# Fitting an antibody Fv to a RidA family protein

The site on this RidA family protein from Alteromonas poses a mixed chemical problem. Its loops place aromatic and aliphatic side chains among charged ones, and the adjoining helical surface is largely polar. A binder has to cover the greasy parts while compensating the polar groups for the water it displaces.

Target sequence: MYNPWEAEIGYSQVVIAGNNVYLSGIASDKATLEEQVSEIYTLIQNTLKDNNLGMESIVKQVIYTTDIEAFKKLGKVRKEKFKEGQYPSSTLVEVQRLYSPNHLVEIEVIAFKE

Starting Fv: VH: EVQLVESGGGLVQPGRSLRLSCAASGFFFSYSDMNWVRQAPGKGLEWVSGISGDGSTTSYADSVQGRFTISRDNGKNSLYLQMNSLRAEDTALYFCAKNFYFSKGFYSHDVWGQGTMVTVSS VL: QSELTQPRSVSGSPGQSVTISCTGSSSDVGKGSSVHWYQQHPGKAPKLLISGNSFRASGVPDRFSGSKSGNTASLTISGLQAEDEADYYCQSYVSSQNIHVFGTGTDVTVL

This is the structural model for those sequences.
């Protein structure tokens, strides 16, 4: 459990089912989209490291954003989080709103433990 | 057990400098944003400065901007506050506080040290 | 700079409920910012009570509850006990400035 409130809210930040590792969506209250993306991937990486996994273990990501055109411009920032040839399956969609009005992006991932 | 222990407080004259330290244990220090919060005698809490987990982003209250510098050494699990050009109004108990945030971006201060007292007086 | 306004003091008898308000501008409270609450006994460090408007920290009794509506957050202490006599602070994060703001503080007295 990464947050003592998980039980009160009724979710788990990480679920391990066999070789699959599911991370709940992560968002950020930083001011800009780029800062939010950077913080979210740092949190994802730290969470995977806690489970003895690296970013290369990510097989799927889903990216929800309130401004898809702004997000598309961050291609370099996104690509540098992964090694070439180790990019996850990815869905990028625009949504009307996220959990908080300050949130511009939220990212969930599925990792696989080989 | 997560612990934060401040040190480096003392009595100093106005215009002088002081460096505060905060030793962290019981958690992955580099994962957490860290803050300094102060409380003047008989007064409320005032946030002073914050620094991101990797040290790349810093922020300061207007009252200390340009005089104080927050830094961290993730290899030593230590947070620092360099306080220059000290003034009487900087007299306070200085707390080190760890950010905790939920995957939805909540930035609360979940762990606090007991504080180190800084007195700026002639 | 933003300020979160709280009543200077509130009081109640044991077993009663008291509510502490925390009011800010839309950038401090109403602009999607979460509000957090802290308890501070004399001579002690602050202790996190409520995070994210309403989520109790570990070990906090359920007689403490938080809510937020518009630019006002509220902390309610039901079933007031002698040990609840303390100072209480709200706090939020202001993303546009990357700063944290504490409320003015409220002294709770148990009569």

All structures and binding effects here are model predictions, and experiments might show otherwise. Numbering runs sequentially along each chain and follows no antibody scheme. Binder residues carry the label VH or VL, and all others belong to the target.

## Trial 1: VL R56F

VL R56F is predicted to destabilize the complex greatly relative to the starting design. In CDR-L2, VL Arg56 forms a salt bridge and a backbone hydrogen bond with target Glu8. Phenylalanine cannot pair with that carboxylate, which may explain the loss, although the variant cannot be placed reliably on the target.

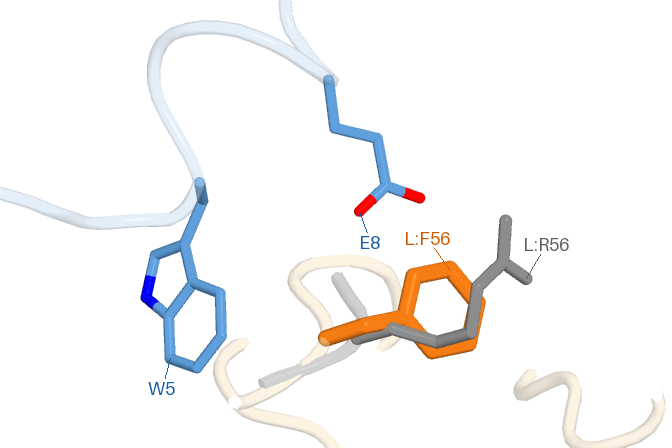
VL R56F is laid onto the earlier design's pose, with the old side chain gray, the new one orange and target Trp5 and Glu8 blue. Here and below, any dashes link polar atoms that lie close in one sampled model; the discussion ignores those that don't recur across predictions.

## Trial 2: VH Y31R

A large destabilization is predicted for VH Y31R. The CDR-H1 tyrosine rests against Asn46 on the target's helical surface, whereas the arginine variant has no dependable binding geometry. A long, flexible cation may be a poor substitute for a ring so near target Lys49.

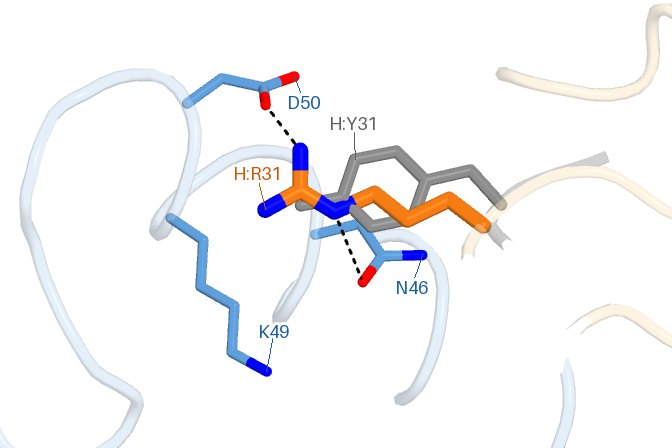
VH Y31R is shown with target Asn46, Lys49 and Asp50.

## Trial 3: VH F102M

VH F102M, in CDR-H3, is also expected to destabilize the complex severely. The phenylalanine lies against target Asn3, Trp5, Ile9 and Tyr11, and with methionine the pose becomes uncertain. Both side chains are hydrophobic, so the ring's flat, rigid shape probably matters.

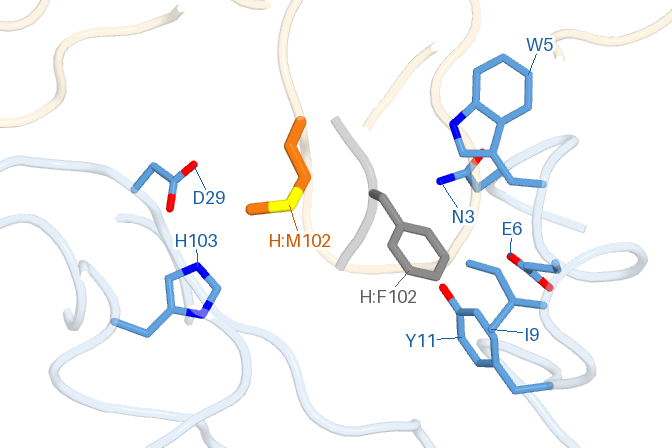
VH F102M is overlaid on the earlier pose among target residues including Asn3, Trp5, Ile9 and Tyr11.

## Trial 4: VL R56A

The model predicts that VL R56A destabilizes the complex. Alanine cannot keep the salt bridge to target Glu8, and no trustworthy pose emerges. A small replacement and a bulky one have now both fared poorly, which suggests that losing arginine is itself costly.

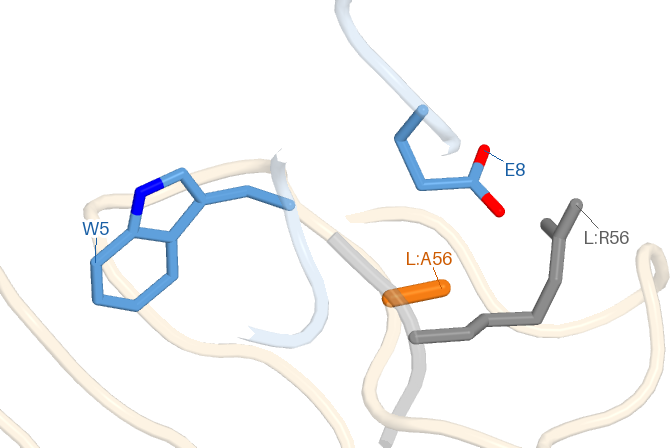
VL R56A appears beside target Trp5 and Glu8.

## Trial 5: VL G32Y

VL G32Y is predicted to destabilize the complex, so the starting design remains the running best. In CDR-L1, the backbone of VL Gly32 hydrogen-bonds to target Ser100. A large ring could disturb this close approach, but the variant's placement is too uncertain to tell.

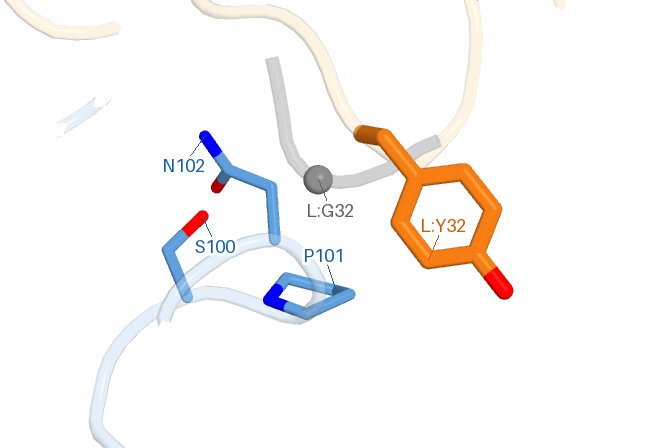
VL G32Y is shown with target Ser100, Pro101 and Asn102.

## Trial 6: VH F28T

VH F28T is predicted to stabilize the complex and is carried forward. The CDR-H1 phenylalanine only grazes target Asp50, and threonine makes no lasting contact. Elsewhere, VH Tyr107 loses its hydrogen bond to target Ser28. These contacts do not explain the gain, though a small polar residue may suit the interface's edge.

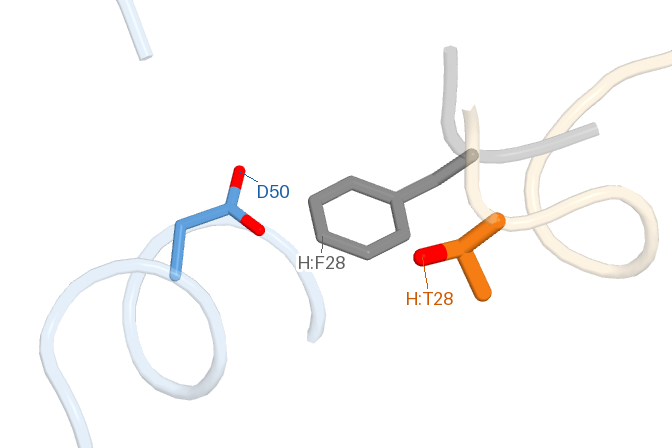
VH F28T is drawn with target Asp50.

## Trial 7: VH Y31H

VH Y31H brings a further predicted stabilization and joins the running best. The tyrosine, which by now touches target Asn46 and Lys49, gives way to a histidine that keeps the Asn46 contact and hydrogen-bonds to Asp50. VH Tyr101 also gains contact with target Tyr2. Histidine plausibly offers a well-placed hydrogen-bond donor while retaining the ring that arginine lacks.

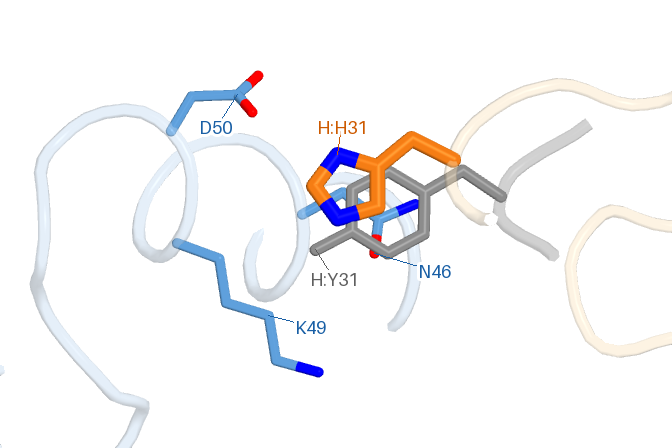
VH Y31H appears with target Asn46, Lys49 and Asp50.

## Trial 8: VL G32Y

Applied to the updated running best, VL G32Y is again predicted to destabilize the complex and is set aside. This time the tyrosine settles against target Pro101 and Asn102, and the backbone hydrogen bond to Ser100 is gone. The new packing apparently does not repay the loss of glycine's close fit.

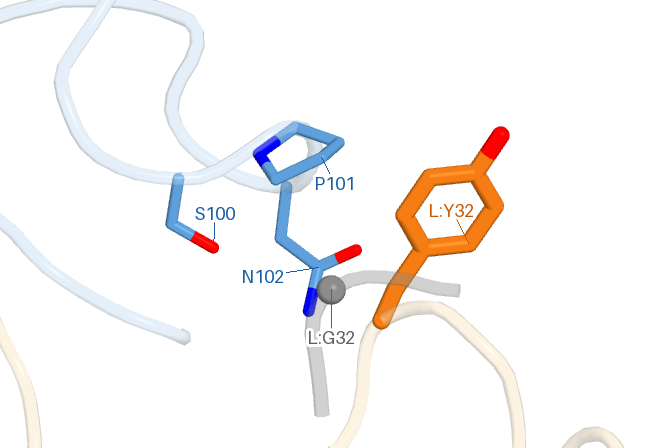
VL G32Y is drawn beside target Ser100, Pro101 and Asn102.

## Trial 9: VH H31N

VH H31N destabilizes the modelled complex, so histidine stays. Asparagine preserves the contact with target Asn46 and the hydrogen bond to Asp50, and adds one to Lys49. VH Phe102 also gains contact with target Asn3. The contacts alone do not account for the result. Ring shape may matter, and exposed hydrogen bonds often contribute little because water competes for them.

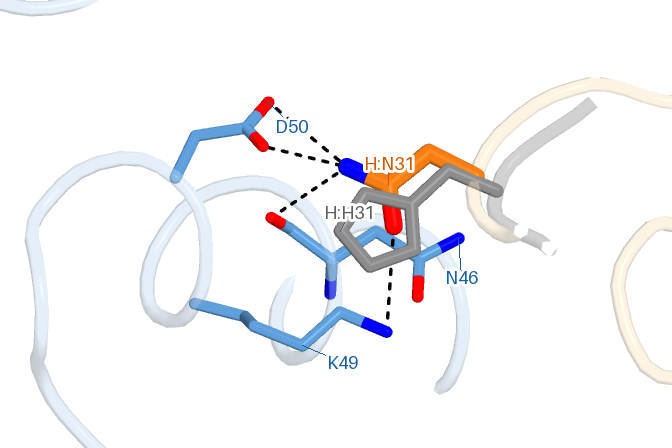
VH H31N is shown with target Asn46, Lys49 and Asp50.

## Trial 10: VL S95M

VL S95M is predicted to destabilize the complex sharply and is dropped. The CDR-L3 serine sits against target Ala31, while the methionine variant has no well-defined pose. There may be too little room for the longer side chain.

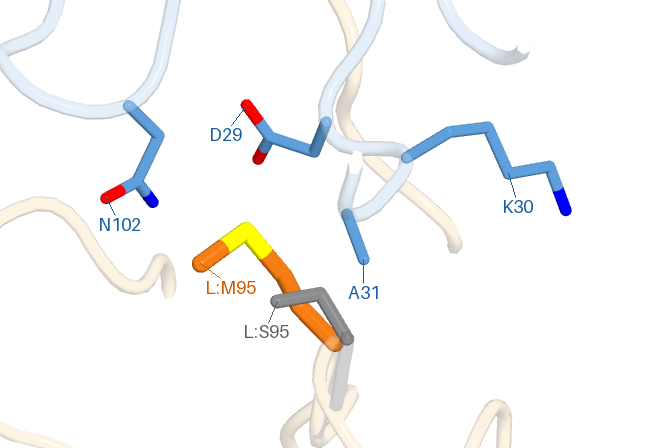
VL S95M appears with target Asp29, Lys30, Ala31 and Asn102.

## Trial 11: VH S32Y

The model predicts that VH S32Y stabilizes the complex, and the edit is kept. Neither serine nor tyrosine at this CDR-H1 position touches the target consistently, but VH Ser103 gains packing against target Ile26. The effect may be indirect, perhaps through support of CDR-H3.

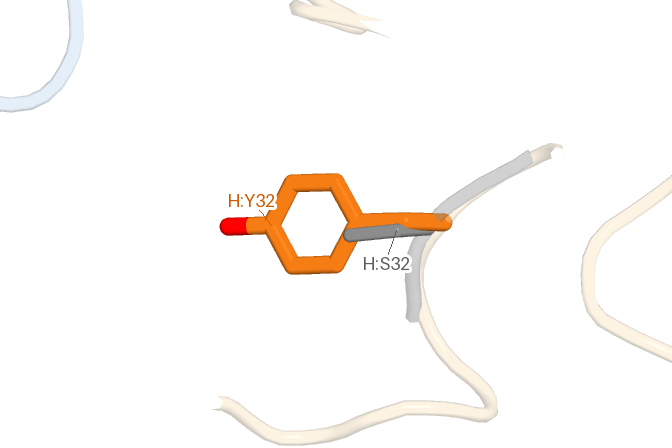
VH S32Y is shown with no target residue near enough to draw.

## Trial 12: VH F106V

VH F106V leaves predicted stability about the same, and the running best keeps phenylalanine. That CDR-H3 ring touches target Trp5 and Tyr99, whereas valine reaches only Trp5. VL Tyr93 also loses its packing against target Asp29. The lost contacts seem either to contribute little or to be offset.

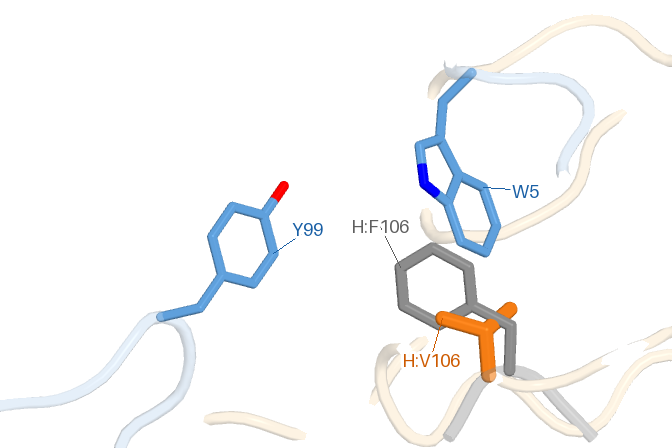
VH F106V is drawn with target Trp5 and Tyr99.

## Trial 13: VL F55D

For VL F55D the prediction is a large destabilization, and the edit is not kept. The CDR-L2 phenylalanine covers target Trp5 and Ile9, but aspartate retains only Ile9. The likely cost is lost aromatic packing, together with a charge placed against a greasy patch near target Glu8.

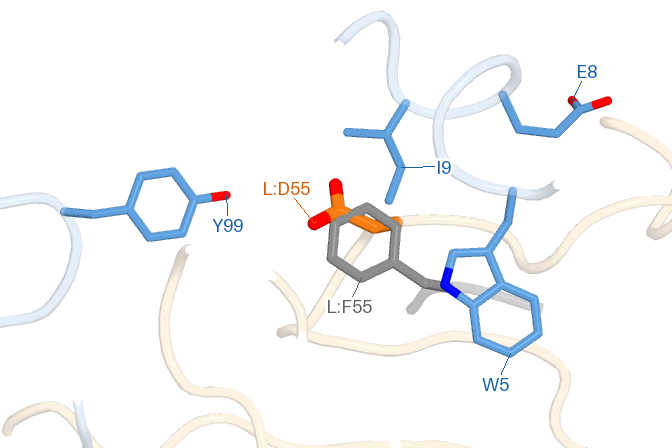
VL F55D is shown with target Trp5, Glu8, Ile9 and Tyr99.

## Trial 14: VH F102R

VH F102R is expected to destabilize the complex, leaving the running best unchanged. Arginine trades phenylalanine's packing against target Asn3 and Trp5 for a salt bridge with Glu39. Taken with the methionine result, this suggests that the position favors a ring, even when an ion pair is available.

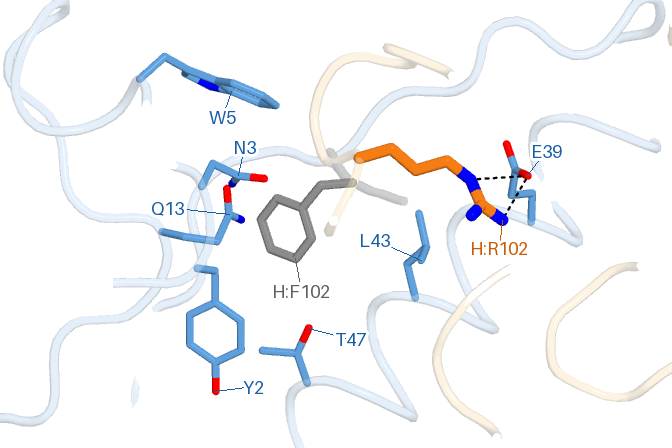
VH F102R appears among target residues including Asn3, Trp5 and Glu39.

## The resulting design

The best design overall carries VH F28T, VH Y31H and VH S32Y, all in CDR-H1. Together they are predicted to stabilize the complex greatly relative to the start, and the interface is modelled with confidence.

Final Fv: VH: EVQLVESGGGLVQPGRSLRLSCAASGFTFSHYDMNWVRQAPGKGLEWVSGISGDGSTTSYADSVQGRFTISRDNGKNSLYLQMNSLRAEDTALYFCAKNFYFSKGFYSHDVWGQGTMVTVSS VL: QSELTQPRSVSGSPGQSVTISCTGSSSDVGKGSSVHWYQQHPGKAPKLLISGNSFRASGVPDRFSGSKSGNTASLTISGLQAEDEADYYCQSYVSSQNIHVFGTGTDVTVL

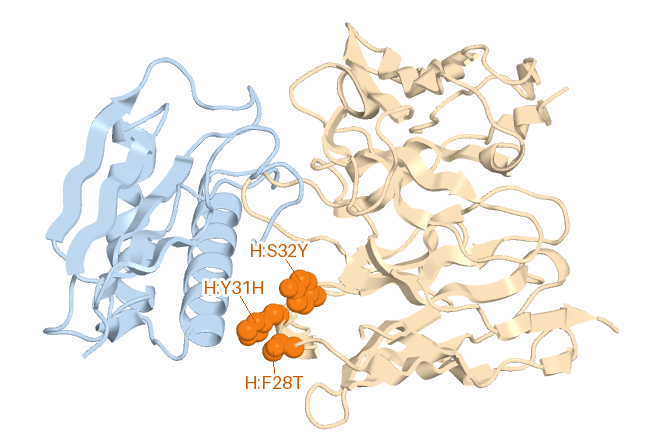
The whole final complex shows the target in pale blue and the binder in pale orange, with side chains that differ from the start as orange spheres.

## What this target wants from a binder

The predictions favor aromatic rings around target Trp5, particularly VH Phe102 and VL Phe55, while VH position 106 tolerates the smaller valine. Facing target Asn46 and Asp50, histidine is the best residue tried at VH position 31. Threonine at VH 28 and tyrosine at VH 32 are favored without steady target contact. VL Gly32 and VL Ser95 appear best kept small. Arginine is preferred at VL 56 in the starting design, although its salt bridge is not among the final contacts.

CDR-H3 supplies much of the remaining modelled interface through positions these trials leave untested. VH Phe100 and VH Tyr101 lie against target Trp5 and Leu43 respectively. VH Ser103 hydrogen-bonds to target Gln13 and Ala27, VH Lys104 to His103, and VH Tyr107 to Asp29 and Glu39.

The predictions argue against replacing the rings at VH 31, VH 102 or VL 55 with flexible or charged side chains, adding bulk where VL approaches the target closely, and assuming that an extra hydrogen bond or salt bridge will make up for a lost ring.